Substitutions in an antibody Fv against a Halobacteriales transcriptional regulator

The target is a transcriptional regulator from Halobacteriales, possibly a single domain of it.

Target sequence: MIDGVEEEVDMLDRHLEVLQMVVNNEPIGIVKMSNELGYDHHEIRYSLRILEEENLIEPTQQGAITTDETEAFIENWDEQIDDVRTRLTAMKIGE

Starting heavy (HC) and light (LC) variable domains, each numbered sequentially: VH: EVQLQQSGAELVRAGSSVKMSCKASGYTFTKFNMNWVKQRPGQGLEWIGYIFPSMDKIKYNEKFKGKTTLTVDKSSSTAYMQLRSLTSEDSAVYFCARISDNDDSSGLAYWGQGTTLTVSS VL: DISMTQGTSSLSARLGDRVTISCRASQDIDKYLNWYQQKPDGTVSLLIYYANKLQSGVPSRFSGSGSGTDYSLTISTLEQEDIATYFCQQNDDSPYTFGGGTKLEIK

Folding the sequences together gives this model.
């Protein structure tokens, strides 16, 4: 039960690491991201596909770049995470 | 020029441990991970794993995870690999290797000369 | 784990021949395939990365090709210094496995 949630958190963390790498280094390719972050090429490739589906990055000949929606996503992210943290805290049952 | 200088040949008894070194020069040590590769006599190559010099990321081939420990000493630009509970299967040449400078490549462009380990019964 | 199979463990050819060495992955590796040369003295060198890109300093007689699961290394005109063992390696999905090697000999 909790292991499945932890796996999704790990996956989300990787997607955010990849997004941050694109924000800071755009345009940037899979190989450089893999070398810098230590994730396999297939893992970076999957994260970029997810980020593209969310319209947070797009491919170019020189690598991945951000979109005009990326900045708004980042600005709202901390609030979204705070909401999730509050919900998770409310799930404690062993006091 | 990038150079990887490995420690000398080792002859050790089965059941003991050994720690070998790979001293790097000619580049900023903390910018690149260090890979380790095993080659048994007359056989192919096996990727053992790599370590970032910051030690915040270590990736092991699962086959070697209980056998090996990868570490670095940033002040001396030296990577280490420790092998424990040695058996005859651990007798091999061990290479350290670093990825290419090219942002498009993750191929191992720089190799040490190899350290020969012989495990005696 | 992705297994890498090289078609032959040894290959004999004459100086000046065109030589092709094959490598097959157990699954699609999206061209994340490297070729290495190991000289008889044990020295290892990177020849090709990303299936078909030539490493800096490597002679143009070497080339790589392939996609998906099937890859090859070609030496267009074999020279004496090319006597070595050749290994493919995938680096798409860890552990980054090598093929068994192909030893190239002059006949």
């Amino acid at each position: 039960m909790i292991d499945g949630v932890e796996e999704e958190v790990d996956m989300l963390d990787r997607h955010l690491e990849v997004l941050q790498m694109v924000v800071n280094n755009e345009p940037i390719g899979i190989v450089k991201m893999s070398n810098e972050l230590g994730y396999d090429h297939h893992e970076i490739r999957y994260s970029l596909r997810i980020l593209e589906e969310e319209n947070l990055i797009e491919p170019t000949q020189q690598g991945a770049i951000t979109t005009d929606e990326t900045e708004a996503f980042i600005e709202n992210w901390d609030e979204q995470i705070d909401d999730v943290r509050t919900r998770l805290t409310a799930m404690k049952i062993g006091e | 020029e990038v150079q990887l200088q490995q420690s000398g040949a080792e002859l050790v008894r089965a059941g003991s441990s050994v720690k070998m070194s790979c001293k790097a020069s000619g580049y900023t040590f903390t910018k690149f991970n260090m890979n380790w590769v095993k080659q048994r006599p007359g056989q192919g190559l096996e990727w053992i794993g790599y370590i970032f010099p910051s030690m915040d990321k270590i990736k092991y081939n699962e086959k070697f995870k209980g056998k090996t420990t990868l570490t670095v000493d940033k002040s001396s630009s030296t990577a280490y690999m420790q092998l424990r509970s040695l058996t005859s299967e651990d007798s091999a040449v061990y290479f350290c290797a670093r990825i290419s400078d090219n942002d498009d490549s993750s191929g191992l462009a720089y190799w040490g000369q190899g350290t020969t380990l012989t495990v005696s019964s | 784990d992705i297994s890498m199979t090289q078609g032959t463990s040894s290959l004999s050819a004459r100086l000046g021949d065109r030589v092709t060495i094959s490598c097959r992955a157990s699954q699609d590796i999206d061209k994340y395939l490297n070729w290495y040369q190991q000289k008889p003295d044990g020295t290892v060198s990177l020849l090709i990365y990303y299936a078909n890109k030539l490493q800096s300093g490597v002679p143009s007689r070497f080339s790589g090709s392939g996609s998906g699961t099937d890859y090859s290394l070609t030496i267009s005109t074999l020279e004496q210094e090319d006597i070595a063992t050749y290994f493919c390696q995938q680096n798409d999905d860890s552990p980054y496995t090598f093929g068994g090697g192909t030893k190239l000999e002059i006949k």

All structures and effects here are computed rather than measured, with each effect reflecting how a model rates the predicted interface.

Round 1 tries HC D104T + LC S94D. HC Asp104, in CDR-H3, only grazes target Val31, while LC Ser94, in CDR-L3, hydrogen bonds to target Asp40 through both its backbone and its side chain. The pair is predicted to destabilize the complex severely and is dropped. The variant has no reliable binding pose to inspect. Placing a new carboxylate beside target Asp40 is a plausible cause, but the two substitutions cannot be judged separately.

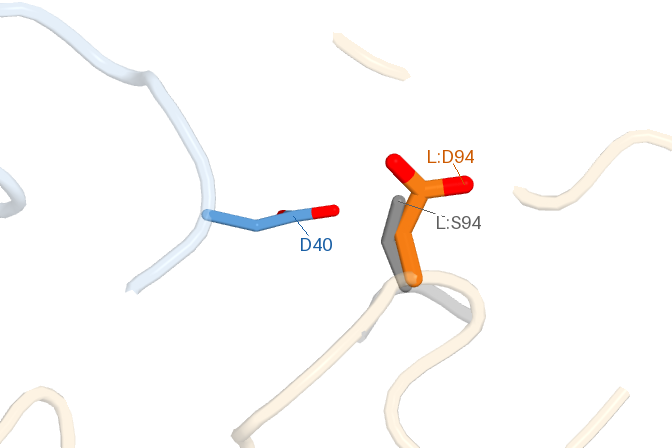
LC S94D near target Asp40, with the variant overlaid on the earlier design's pose, the old side chain in gray, the new one in orange and the target in blue. These views use one predicted model apiece and draw its polar contacts as dashes; some don't hold up in repeat predictions, and the text doesn't count them.

Round 2 is LC Y32H, in CDR-L1, where the tyrosine rests against target His41. This is expected to hurt badly, so the tyrosine stays. The model can no longer place the antibody with confidence. Histidine keeps a ring, but a smaller and more polar one, which may make a poor partner for the target's own histidine.

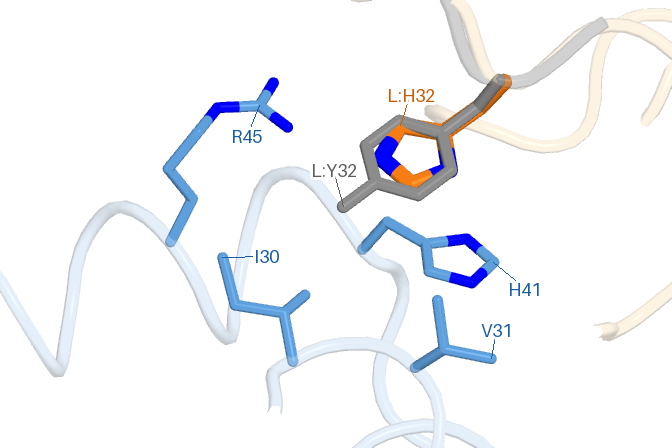
LC Y32H with target Ile30, Val31, His41 and Arg45.

In round 3, HC I99T changes a CDR-H3 residue that lies against target Asn35. The substitution is predicted to be very harmful and is discarded. Again no dependable pose emerges. Threonine is branched like isoleucine but shorter and polar, so the site probably needs hydrophobic bulk, even though its target partner is a polar residue.

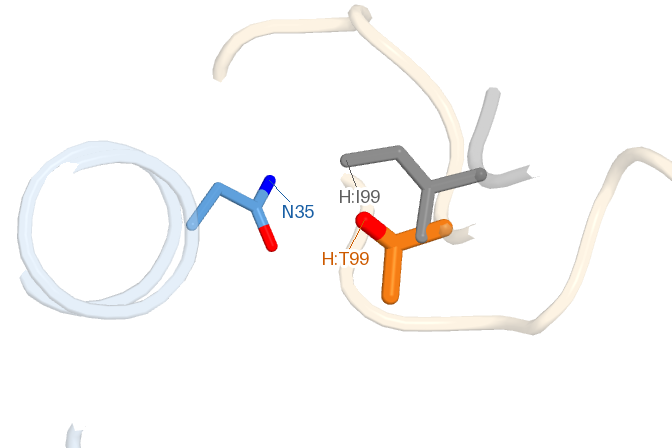
HC I99T with target Asn35.

Round 4 returns to LC Tyr32 and its contact with target His41, this time with LC Y32P. Proline is predicted to be harmless, though with no gain it is not adopted. It still touches target His41. Elsewhere, HC Asp103 gains a backbone hydrogen bond to target Lys32, HC Ser106 bonds to target Asn35, and LC Tyr50 meets target Val31. An aromatic ring is apparently optional, perhaps because these small adjustments compensate.

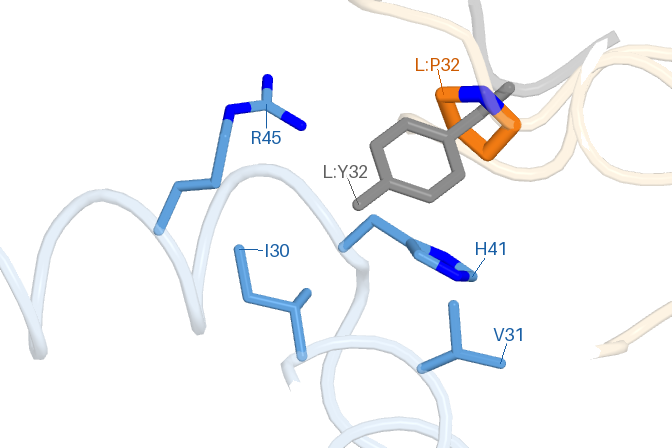
LC Y32P with target Ile30, Val31, His41 and Arg45.

Round 5 replaces the same tyrosine, the neighbor of target His41, by way of LC Y32T. This is expected to hurt, and the working design is unchanged. Threonine keeps the contact, and HC Asp103 gains the same backbone bond to target Lys32. However, LC Asp92 loses its packing against target His42 and a hydrogen bond to that residue's backbone. Taken together, the variants suggest that LC position 32 favors some nonpolar surface and influences how the neighboring CDR-L3 sits.

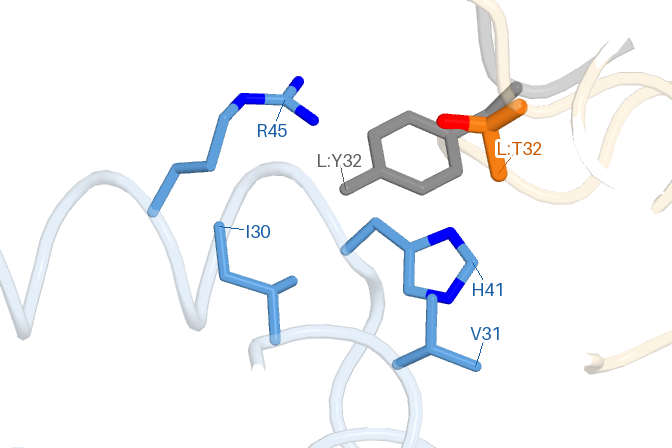
LC Y32T with target Ile30, Val31, His41 and Arg45.

Round 6 tests LC D93I in CDR-L3. The aspartate touches and hydrogen bonds to target His42, and it sits close to the like-charged target Asp40. The change is predicted to stabilize the complex and enters the working design. Isoleucine gives up the hydrogen bond but stays against target His42. Relief of the charge repulsion likely outweighs the lost bond, and a nonpolar side chain can still lie comfortably on a histidine ring.

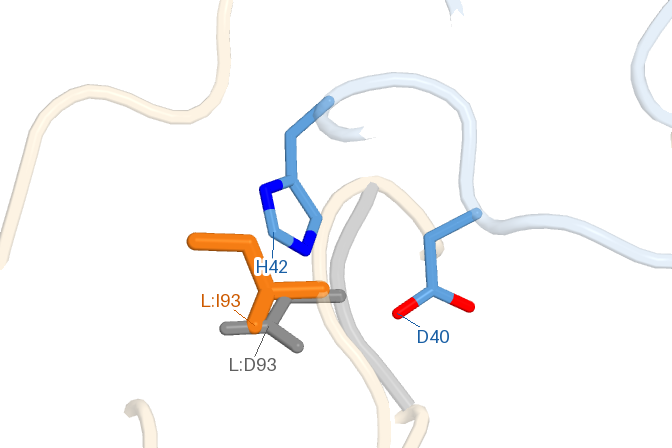
LC D93I with target Asp40 and His42.

Round 7 combines HC S106A + LC D92A. HC Ser106, in CDR-H3, hydrogen bonds to target His41. LC Asp92, in CDR-L3, leans on target His42, hydrogen bonds to its backbone and forms a salt bridge with target Arg45. A large destabilization is predicted, and neither alanine is kept. The resulting pose is too uncertain to read. Stripping polar groups from both sides of this helical patch probably removes important anchoring, though the share due to each substitution is unknown.

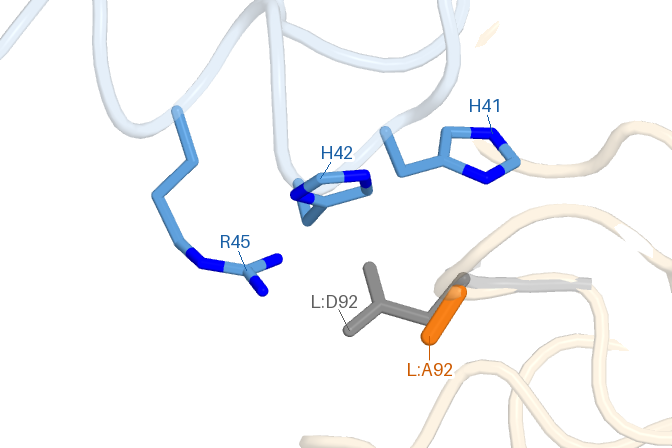
LC D92A with target His41, His42 and Arg45, the variant being overlaid on the earlier design's pose.

Round 8 moves to CDR-H2 with HC F52N. The phenylalanine covers target Leu37 and Gly38, where a helix gives way to a loop. The swap is predicted to be harmless but no help, and is set aside. Asparagine makes no consistent contact with the target, which suggests that the ring contributes little on balance.

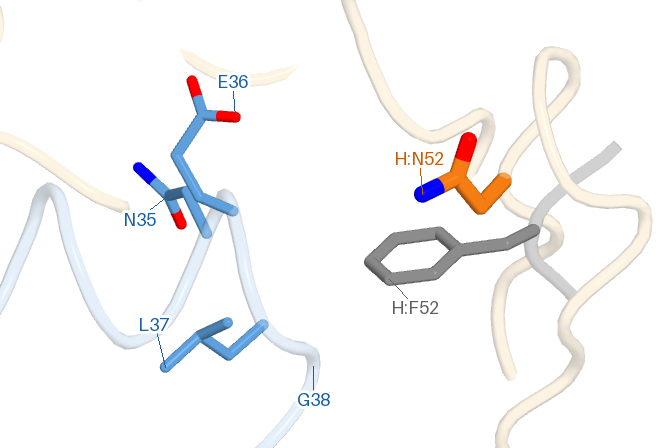
HC F52N with target Asn35, Glu36, Leu37 and Gly38.

Round 9 tries HC F52L, again removing the ring that lies over target Leu37 and Gly38. Leucine is expected to help, and it joins the working design. It only brushes target Asn35, Glu36, Leu37 and Gly38, but other residues engage more. HC Met55 now meets target Leu37, HC Lys57 bonds to the backbone of target Gly38, and HC Ser106 bonds to target Asn35. A smaller side chain that remains hydrophobic may let the surrounding loops settle closer, a benefit that asparagine does not deliver.

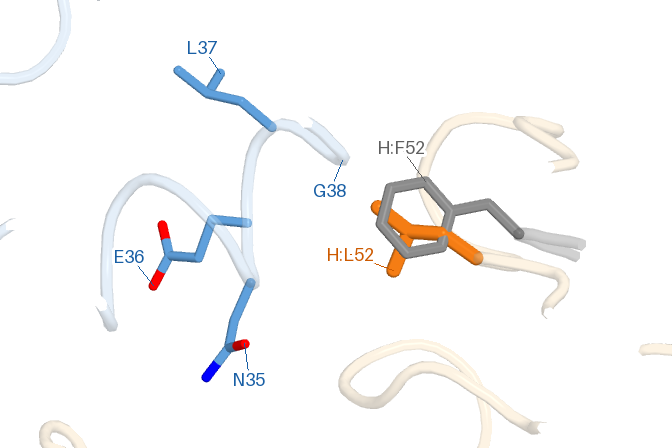
HC F52L with target Asn35, Glu36, Leu37 and Gly38.

Round 10 makes LC K31N in CDR-L1, where the lysine has no lasting contact with the target. It is expected neither to help nor to hurt, and the lysine is retained. Asparagine does not engage the target either, so this position probably lies outside the interface.

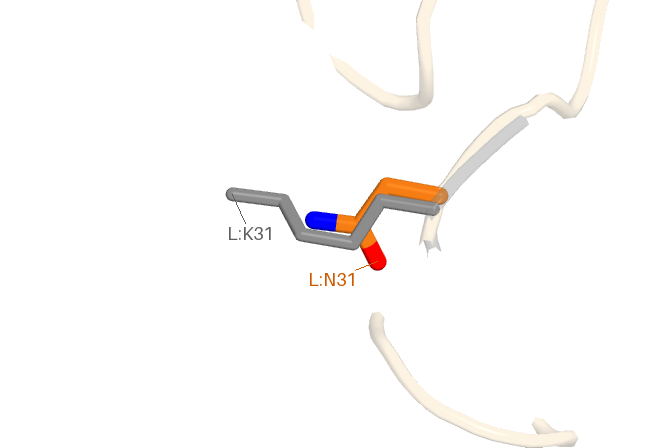
LC K31N, with no target residue close enough to be drawn.

Round 11 pairs HC M55I + LC N91D. HC Met55, in CDR-H2, touches target Leu37, and LC Asn91, in CDR-L3, uses its backbone to hydrogen bond to target His41. Together they are predicted to be helpful, and both go into the working design. HC Ile55 preserves the contact with target Leu37, while LC Asp91 keeps the backbone bond and now also presses against target His41. A less flexible hydrophobe against leucine and a carboxylate near histidine are both reasonable explanations, but neither substitution is tested alone.

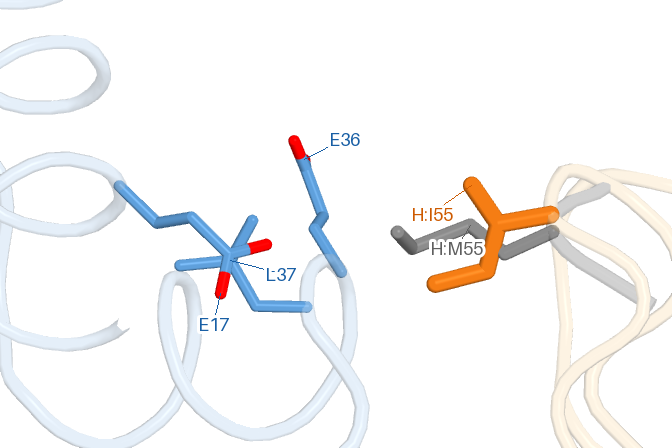
HC M55I with target Glu17, Glu36 and Leu37.

Round 12 is HC I99S, at the isoleucine that sits against target Asn35. Serine is predicted to destabilize the complex sharply and is rejected. It makes no sustained target contact. HC Ser106 also loses its bond to target Asn35, and LC Tyr32 loses a contact that it has with target Val31 in the working design. Along with the threonine result, this suggests that the isoleucine's nonpolar bulk supports the surrounding interface as well as making its own contact.

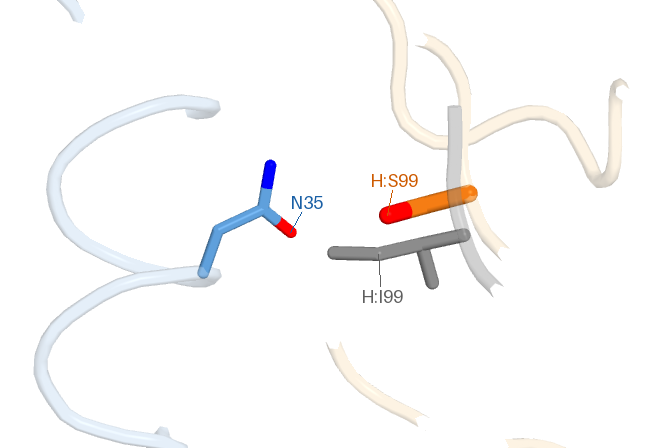
HC I99S with target Asn35.

Round 13 tests HC D104G, removing the side chain of a residue that just skims target Val31. The prediction is that this is harmless, without an advantage that would carry it forward. Glycine makes the same glancing contact, so the carboxylate seems dispensable. That points suspicion toward LC S94D in round 1, although threonine at HC position 104 need not behave like glycine.

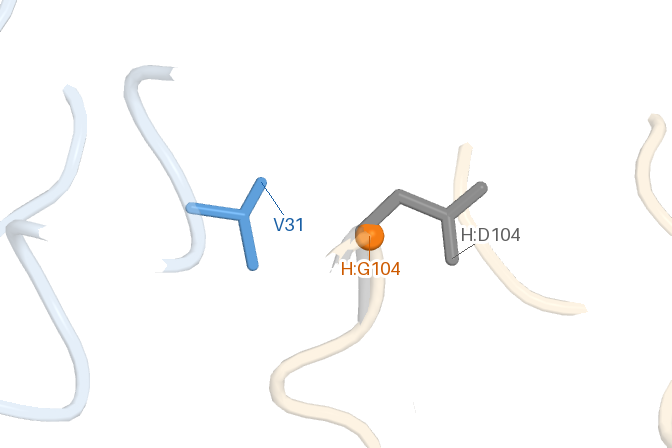
HC D104G with target Val31.

Round 14 introduces LC D30F in CDR-L1. The aspartate lies against target Arg45 and forms a salt bridge with it. Phenylalanine is expected to make little difference, and the aspartate remains. The salt bridge disappears, but the ring stays in contact with the arginine. Aromatic rings often pair well with arginine, so one interaction may be standing in for the other, or the salt bridge may be worth little.

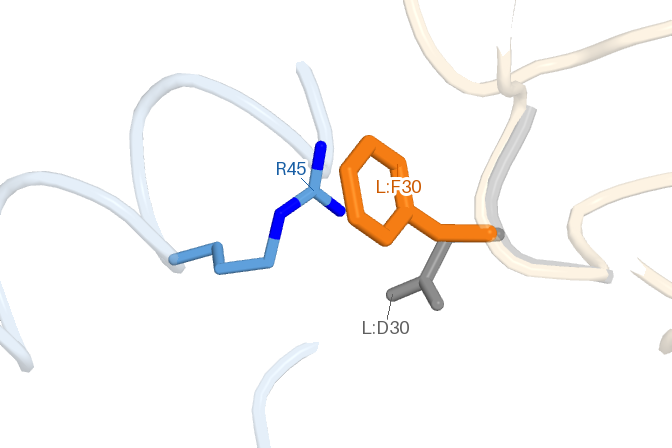
LC D30F with target Arg45.

Round 15 is HC D56G, at a CDR-H2 position with no persistent target contact. This is predicted to be harmless and is not taken up. Glycine makes no contact either, and the adjacent HC Ile55 slips off target Leu37. The contacts do not explain why that loss goes unpenalized, but it argues against treating the HC Ile55 contact as essential.

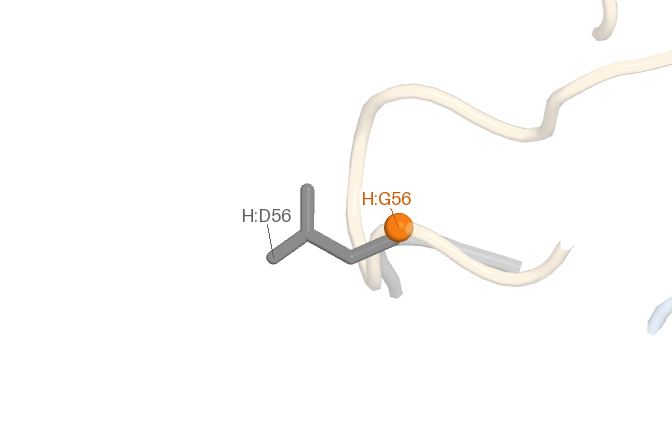
HC D56G, with no target residue near enough to be shown.

Round 16 applies HC D104G + LC D30F, changing both the light touch on target Val31 and the salt bridge to target Arg45. The combination is expected to leave stability about where it is, so the working design stands. HC Gly104 still grazes target Val31, and LC Phe30 lies on target Arg45. LC Asp92 gains a backbone bond to target His41, while LC Tyr32 loses target Val31. These shifts may offset each other, and the two individually neutral substitutions show no benefit together.

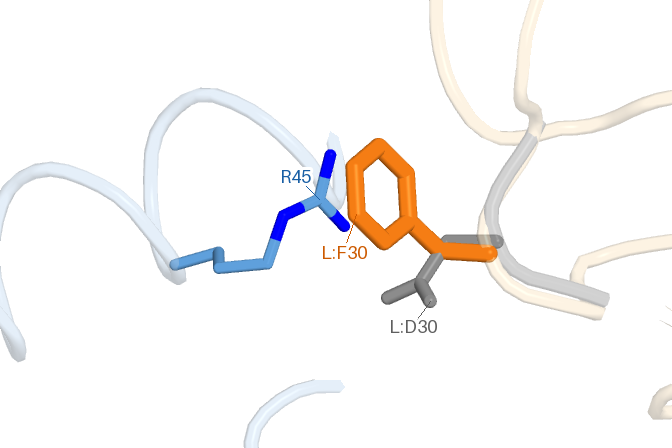
LC D30F, one of the paired substitutions, with target Arg45.

The best design overall is the one from round 11, carrying HC F52L + HC M55I + LC D93I + LC N91D. Its complex is predicted to be far more stable than the starting one, and its interface is modelled with confidence.

Final sequence: VH: EVQLQQSGAELVRAGSSVKMSCKASGYTFTKFNMNWVKQRPGQGLEWIGYILPSIDKIKYNEKFKGKTTLTVDKSSSTAYMQLRSLTSEDSAVYFCARISDNDDSSGLAYWGQGTTLTVSS VL: DISMTQGTSSLSARLGDRVTISCRASQDIDKYLNWYQQKPDGTVSLLIYYANKLQSGVPSRFSGSGSGTDYSLTISTLEQEDIATYFCQQDDISPYTFGGGTKLEIK

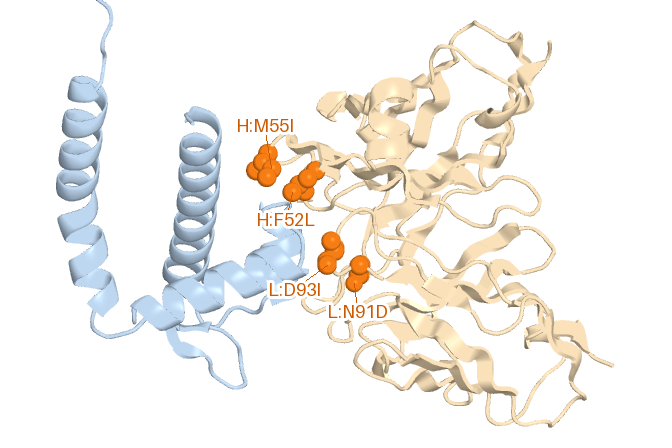
The whole final complex, with the target in pale blue, the binder in pale orange and the side chains that differ from the start as orange spheres.

The predictions favor a binder that grips target Asp40, His41, His42 and Arg45 mainly through CDR-L3. Target Asp40 takes hydrogen bonds from LC Ser94 and Tyr96 and a salt bridge from HC Lys59, which also reaches target Glu43. Nearby, LC position 93 does better with nonpolar isoleucine than with an acid. Acids fit on the histidine and arginine side, at LC Asp91 and Asp92, with HC Ser106 bonding to target His41 and Asn35. LC position 32 does best with tyrosine or proline against target His41.

On the heavy chain side, the predictions favor the hydrophobic bulk of HC Ile99 against target Asn35 and a medium-sized aliphatic residue at HC position 52. HC Tyr50 and Lys57 bond to the target backbone around Leu37 and Gly38, and HC Asp103 pairs with target Lys32, although these binder positions are never varied. LC positions 30 and 31 and HC positions 56 and 104 tolerate the single changes tried. The things to avoid are negative charge beside target Asp40, small polar residues at HC position 99, histidine or threonine at LC position 32, and removing the polar groups of HC Ser106 and LC Asp92 together.